The target is a DUF695 domain-containing protein from Spirosoma, possibly a single domain of it: MNEPAYPLRSSPDRQTFAFLSVSPARIIAKQVLYDPIDEQVVNLALVDVMPDGRLADDVVSDNQDMPTVIATVVRTMFLFWDAYPEKLIYIQGRDTARTRFYRILISRELDRAQELFWIYGKRPDGQYERFVPDQLYTGFAFQLKSQSV

The starting design is a 93-residue minibinder: NGKFFEKAQEIIFDIIFYKDELSKSEVLEMFREAAKEWDESTGYALVELILNQLAERYGDPDDIDYVDEFLRENENGEITKEQFLEAVERILN

Co-folded model of the target and the binder:
Amino acid sequence: MNEPAYPLRSSPDRQTFAFLSVSPARIIAKQVLYDPIDEQVVNLALVDVMPDGRLADDVVSDNQDMPTVIATVVRTMFLFWDAYPEKLIYIQGRDTARTRFYRILISRELDRAQELFWIYGKRPDGQYERFVPDQLYTGFAFQLKSQSV
Amino acid sequence: NGKFFEKAQEIIFDIIFYKDELSKSEVLEMFREAAKEWDESTGYALVELILNQLAERYGDPDDIDYVDEFLRENENGEITKEQFLEAVERILN
């Protein structure tokens, strides 16, 4: 969580964010999209913005900057929660490999992340539970912790 | 990254968020103004991103071919502000 984030542009409703992923080889326009699943839950998707404007979510290109990209996505989560503190943020990998990648990232950052928000894993039977490392999940959910001051 | 990079990034974000509300002439003037901050840190990768976005969103097939040729001819060299602006004007004017 100590990685710098990329500069962001937020849409007025704070449900879409854009940034440029930068490496010596190339610059890739990316977006983080928060789309409603229901009244209480939004889906978080990280996508590439193709030159023609199409959004590619089937392959998220790796520009040798994954820690910076992750820090940027986490910052968009808090910017989103500034506007919608009650909403649950859901992510799901497009396939098993992507979902395993998310689980590994969450496990590595668990101690720091849990100070800021609640983390849930969705089990294969569709039930949610508090995130447990090394457990099989099909998706993940995040909830901003209530202010208790 | 320099001041031109920062200005160009904002223009790219404007195009991404407001594509239907921006005309060719408006985008051209935005890049002309941003290019006043052009500096030596401006690299091939940024120019490639900008020109591909412009050609695909505002150009026709001839503009796409022009950008492909421009990028090929300059991949091993330094692109000047004048070359960049000429390419942008070719697509947007």
């Amino acid at each position: 969580m100590n990685e710098p984030a990329y500069p962001l542009r937020s849409s007025p409703d704070r449900q879409t964010f854009a940034f440029l992923s930068v490496s010596p080889a190339r610059i890739i326009a990316k977006q983080v999209l928060y789309d409603p699943i229901d009244e209480q839950v939004v889906n978080l998707a990280l996508v590439d913005v193709m030159p023609d404007g199409r959004l590619a979510d089937d392959v998220v290109s790796d520009n040798q900057d994954m820690p910076t990209v992750i820090a940027t996505v986490v910052r968009t989560m808090f910017l989103f929660w500034d506007a919608y503190p009650e909403k649950l943020i859901y992510i799901q990998g497009r396939d098993t490999a992507r979902t395993r990648f998310y689980r590994i990232l969450i496990s590595r950052e668990l101690d720091r992340a849990q100070e800021l928000f609640w983390i849930y894993g969705k089990r294969p039977d569709g039930q949610y539970e508090r995130f447990v490392p090394d457990q099989l999940y099909t998706g993940f959910a995040f909830q901003l912790k209530s202010q208790s001051v | 990254n320099g001041k031109f990079f920062e200005k160009a990034q904002e223009i790219i974000f404007d195009i991404i968020f407001y594509k239907d509300e921006l005309s060719k002439s408006e985008v051209l003037e935005m890049f002309r103004e941003a290019a006043k901050e052009w500096d030596e840190s401006t690299g091939y990768a940024l120019v490639e991103l900008i020109l591909n976005q412009l050609a695909e969103r505002y150009g026709d097939p001839d503009d796409i071919d022009y950008v492909d040729e421009f990028l090929r001819e300059n991949e091993n060299g330094e692109i000047t502000k004048e070359q960049f602006l000429e390419a942008v004007e070719r697509i947007l004017n």

The site spans target strands carrying Thr16 to Leu20, Val22, Arg26, Ile27, Ala29, Gln31 and Val49, and loops that include Pro7 to Pro12, Pro24, Ala25, Pro51 and Asp52. The binder meets it with helices 1 and 3. All structures and effects on binding are computed predictions, not measurements. Each variant is built on and compared with the current lead, initially the starting design.

The first variant changes binder Phe17 to Tyr and Arg57 to Ile. Phe17, in helix 1, lies against target Arg9, Ser11 and Thr16 to Ala18, while Arg57, in helix 3, hydrogen-bonds to the backbone of target Pro51. The predicted effect is strongly negative. The binder can no longer be placed reliably. The added hydroxyl may fit poorly, and Ile cannot make the side-chain hydrogen bond, but either change could be responsible.

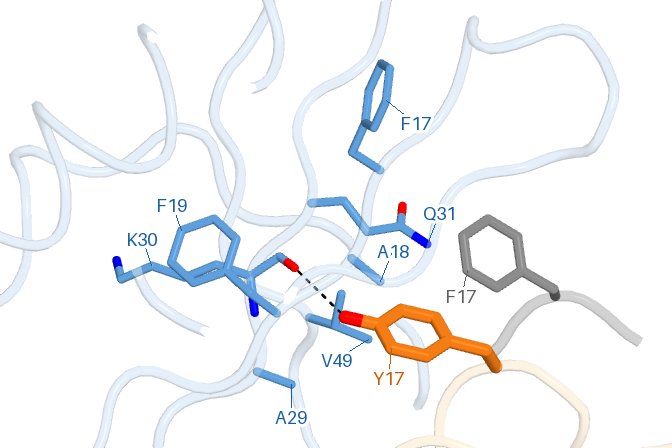
Binder Phe17 to Tyr near target Phe17, Ala18, Phe19 and Gln31, with the old side chain gray, the new one orange and target residues blue. Here and below, any dashes link polar atoms that lie close in one sampled model; some don't hold up in repeat predictions, and the text doesn't count them.

Binder Phe13, which rests in helix 1 on target Arg9, Ala18, Phe19 and Leu20, is changed to Met. This has a large negative predicted effect. No dependable binding mode emerges, suggesting that a flexible hydrophobic chain cannot replace the broad, rigid ring.

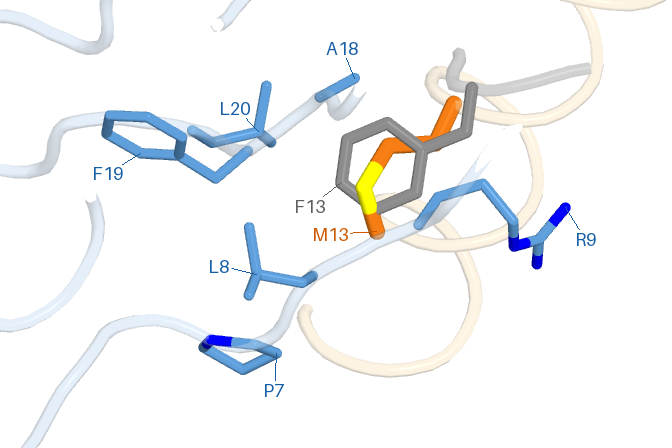
Binder Phe13 to Met, with target Arg9, Ala18, Phe19 and Leu20.

Binder Phe5 to Trp alters a helix 1 residue that only grazes target Leu20, Val22 and Ile27. The predicted effect is negative. Trp packs more fully on these residues, but binder Ile16 leaves target Val49 and binder Arg57 loses its hydrogen bond. The larger ring may shift the binder at the expense of distant contacts.

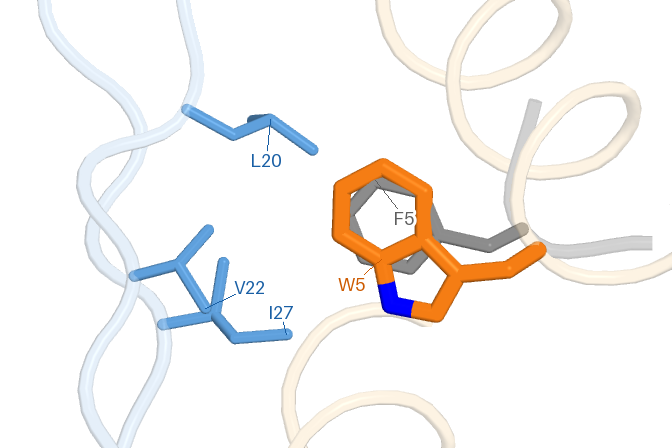
Binder Phe5 to Trp, with target Leu20, Val22 and Ile27.

Next, binder Glu10 to Tyr is paired with Phe13 to Gln. Glu10, in helix 1, forms a salt bridge with target Arg9, and Phe13 covers Arg9 and Ala18 to Leu20. Together they have a strongly negative predicted effect. The binder's position becomes uncertain, plausibly because both a charge pair and a nonpolar ring are removed.

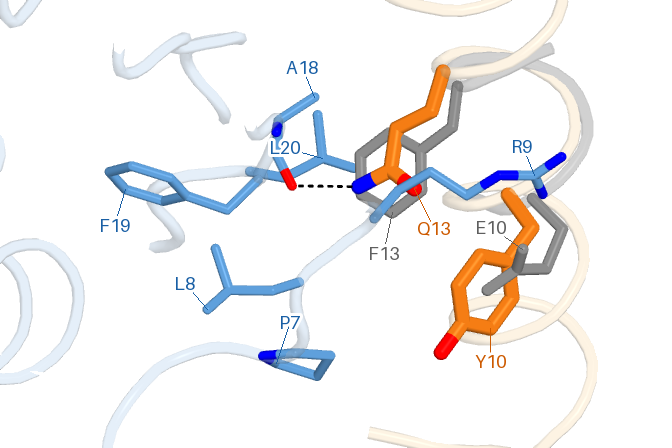
Binder Phe13 to Gln and Glu10 to Tyr, with target Arg9, Ala18, Phe19 and Leu20.

Another variant combines binder Glu10 to Tyr with Leu46 to Ile, changing a partner of target Arg9 and a helix 3 contact with target Ile27. The predicted effect is negative by a wide margin. Again no reliable complex forms. The lost salt bridge is a suspect common to both Tyr10 variants, although β-branched Ile may also suit the helix less well than Leu.

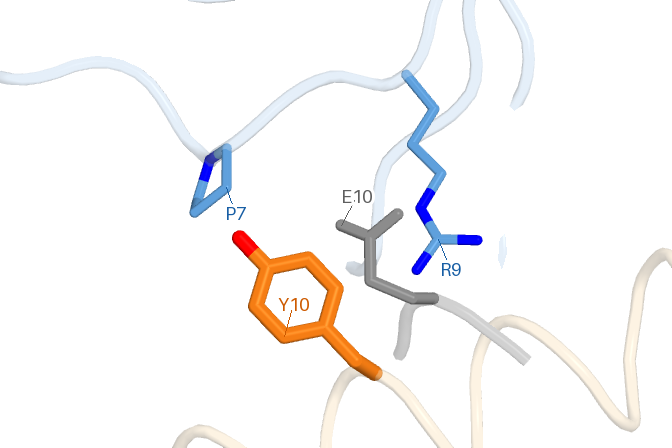
Binder Glu10 to Tyr, with target Pro7 and Arg9.

Binder Phe5 to Lys is tested with Leu49 to Gln. Phe5 skirts target Leu20, Val22 and Ile27, and Leu49, in helix 3, sits on Leu20 and Ile27. A large negative effect is predicted. The model finds no convincing placement, probably because polar groups suit this hydrophobic patch poorly, though the two changes cannot be separated.

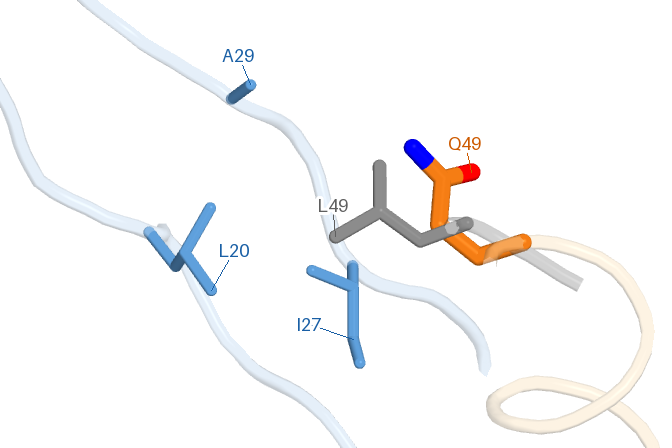
Binder Leu49 to Gln, with target Leu20, Ile27 and Ala29.

Binder Phe17 to Glu replaces the ring lying across target Arg9, Ser11 and Thr16 to Ala18. The predicted effect is strongly negative. The binding mode is undefined. Although target Arg9 offers a positive charge nearby, a carboxylate apparently cannot make up for the ring's packing.

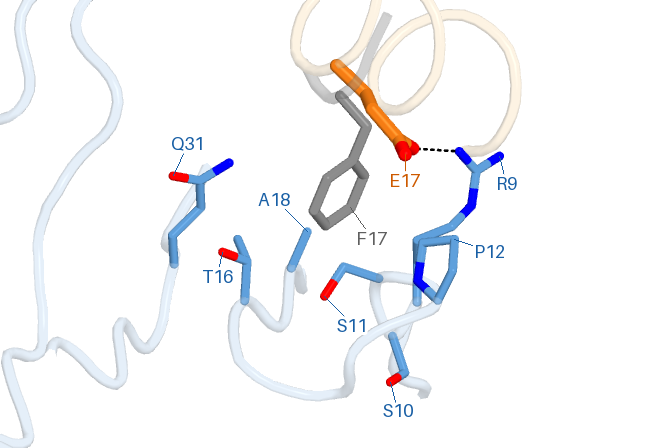
Binder Phe17 to Glu, with target Arg9 to Pro12, Thr16 and Ala18.

In helix 3, binder Asn52 to Asp accompanies Glu56 to Arg. Both original residues touch target Pro51, and Glu56 also touches target Asp52. For this pair the predicted effect is positive, and the variant becomes the current lead. The new residues keep the same partners. Arg56 may relieve repulsion with target Asp52, though no salt bridge to it appears, and binder Asp52 might steady Arg56 from one helical turn away. Neither change is tested alone.

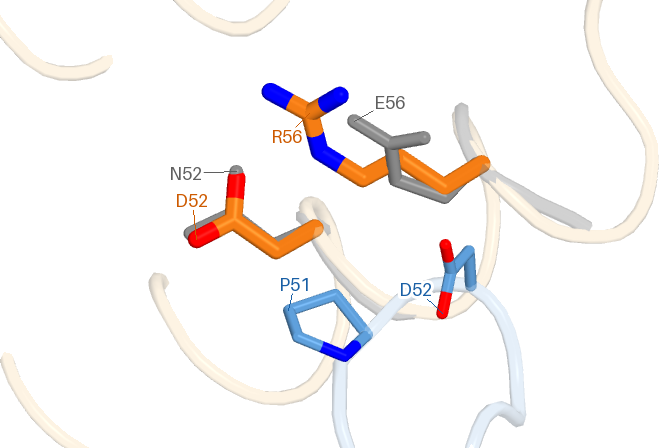
Binder Glu56 to Arg and Asn52 to Asp, with target Pro51 and Asp52.

Binder Leu49, in contact with target Leu20 and Ile27, is changed to Phe. The change has a positive predicted effect and is carried forward. The ring keeps those contacts and reaches target Ala29, probably filling the hydrophobic patch better. Binder Arg57 gains target Asp52, while binder Phe5, Ile16 and Ala45 lose target Ile27, Val49 and Arg26, respectively.

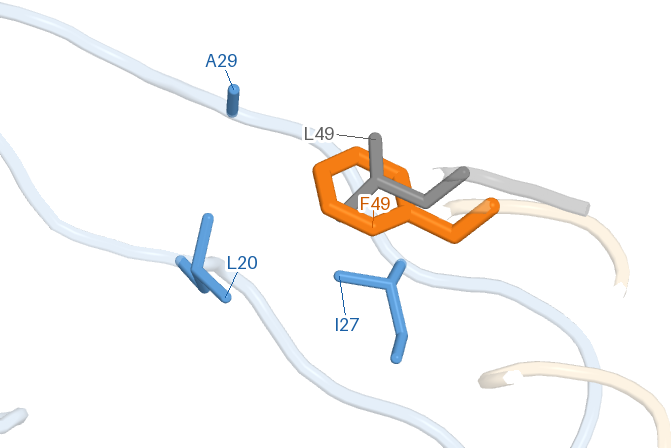
Binder Leu49 to Phe, with target Leu20, Ile27 and Ala29.

Binder Ala45 to Gly and Arg56 to Phe are made together in helix 3. Ala45 brushes target Pro24 to Ile27, and Arg56 lies against target Pro51 and Asp52. Their predicted effect is large and negative. Gly45 only grazes Ile27, Phe56 retains the old partners, and binder Phe5 loses target Val22. Gly may weaken the helix, and Phe offers no charge to complement target Asp52; either could contribute.

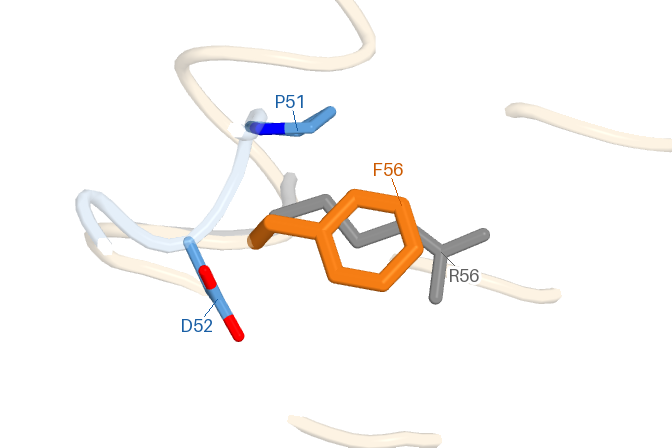
Binder Arg56 to Phe, with target Pro51 and Asp52.

Binder Gln53 to Met changes a helix 3 residue in marginal contact with target Val49, Met50 and Pro51. The predicted effect is positive, making this the current lead. Met itself only grazes Pro51. Elsewhere, binder Ile12 takes up contact with target Leu20 as binder Phe49 gives it up, and binder Ala45 regains target Arg26. Direct contacts do not explain the gain, which may reflect a subtle reseating of the helices.

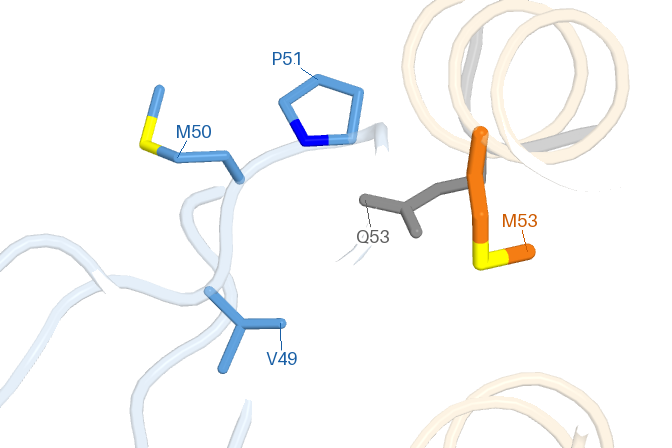
Binder Gln53 to Met, with target Val49, Met50 and Pro51.

Binder Phe5, now resting on target Val22, is changed to Leu. Here the predicted effect is negative. Leu makes no consistent contact with the target, and binder Phe17 loses target Ser10. With the Trp result, this suggests a narrow size preference, Leu being too short and Trp too bulky.

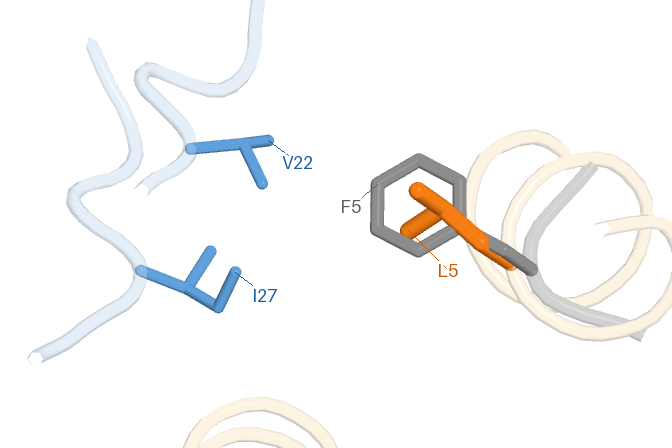
Binder Phe5 to Leu, with target Val22 and Ile27.

Binder Ala45 to His is combined with Arg56 to Met. Ala45 contacts target Arg26, and Arg56 contacts target Pro51 and Asp52. A negative effect is predicted. His45 hydrogen-bonds to the backbone of target Pro24 and Ala25 and packs against Ala25 and Arg26, while Met56 keeps the old partners. Binder Ile16 regains target Val49, and binder Phe17 loses target Ser10. Removing the positive charge at 56 may outweigh the new bonds, or His may carry a cost of its own.

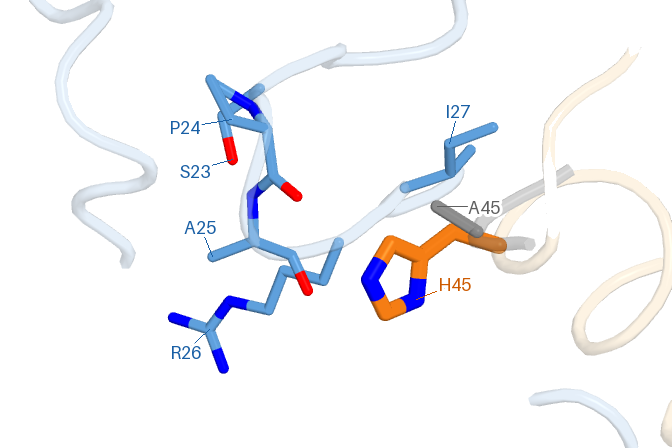
Binder Ala45 to His, with target Ser23 to Ile27.

Binder Phe17 to Lys replaces the ring spanning target Arg9 to Ser11 and Thr16 to Ala18. The predicted effect is sharply negative. Lys merely brushes target Pro12, and renewed contact between binder Ile16 and target Val49 does not compensate. Since Glu also fares badly, lost ring packing is a likelier cause than the sign of the charge.

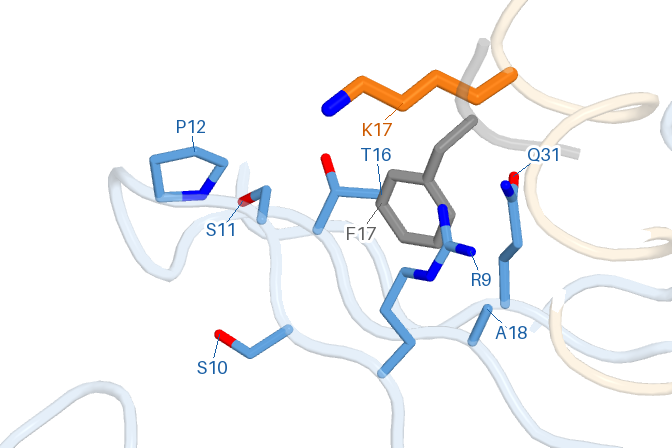
Binder Phe17 to Lys, with target Arg9 to Pro12, Thr16 and Ala18.

Binder Met53, which lightly touches target Pro51, is changed to Phe. The predicted effect proves negative. The ring gains no further contact. Binder Phe49 returns to target Leu20, but binder Ile12, Ala45 and Arg57 lose target Leu20, Arg26 and Asp52, respectively. A rigid ring may disturb an arrangement that flexible Met allows.

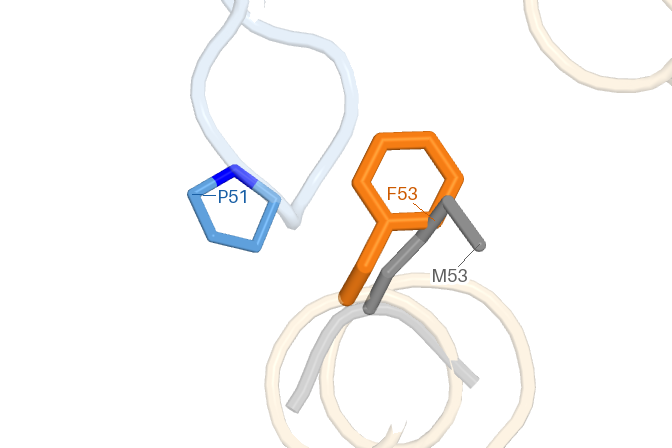
Binder Met53 to Phe, with target Pro51.

The best design carries Leu49 to Phe, Asn52 to Asp, Gln53 to Met and Glu56 to Arg, all in helix 3. Their combined predicted effect is strongly positive relative to the start, and the interface is modelled with confidence.

Its sequence is: NGKFFEKAQEIIFDIIFYKDELSKSEVLEMFREAAKEWDESTGYALVEFILDMLARRYGDPDDIDYVDEFLRENENGEITKEQFLEAVERILN

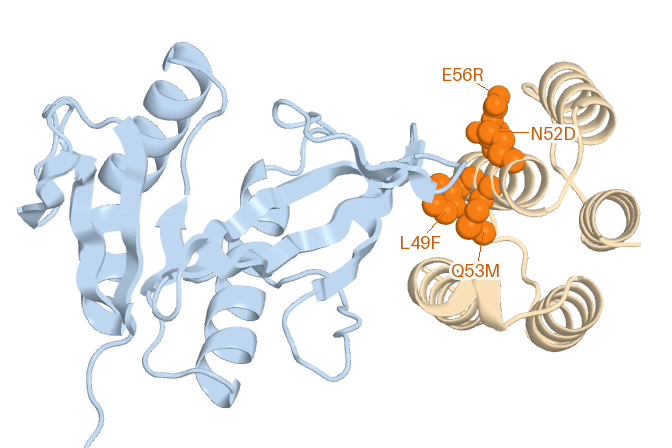
The final complex, with the target pale blue, the binder pale orange and side chains that differ from the start as orange spheres.

For this target, the predictions favor Phe at binder positions 13 and 17, covering target Arg9 and the strand from Thr16 to Leu20. Binder Glu10 and Asp14 form salt bridges with target Arg9, though neither is tested alone. On the neighboring hydrophobic patch, the favored residues are binder Phe5 against target Val22 and Phe49 against target Ile27 and Ala29, with binder Leu46 and Ala45 retained beside target Ile27 and Arg26. Near the target Pro51 loop, the predictions favor flexible, nonpolar Met53 and the Asp52 and Arg56 pair on the binder, with Arg57 supplying a hydrogen bond to the target backbone. They disfavor Met at binder position 13, either charge at 17, Trp or Leu at 5 and Phe at 53. Less certainly, because the changes come in pairs, they also disfavor polar residues on the hydrophobic patch and loss of the charges at 10 and 56.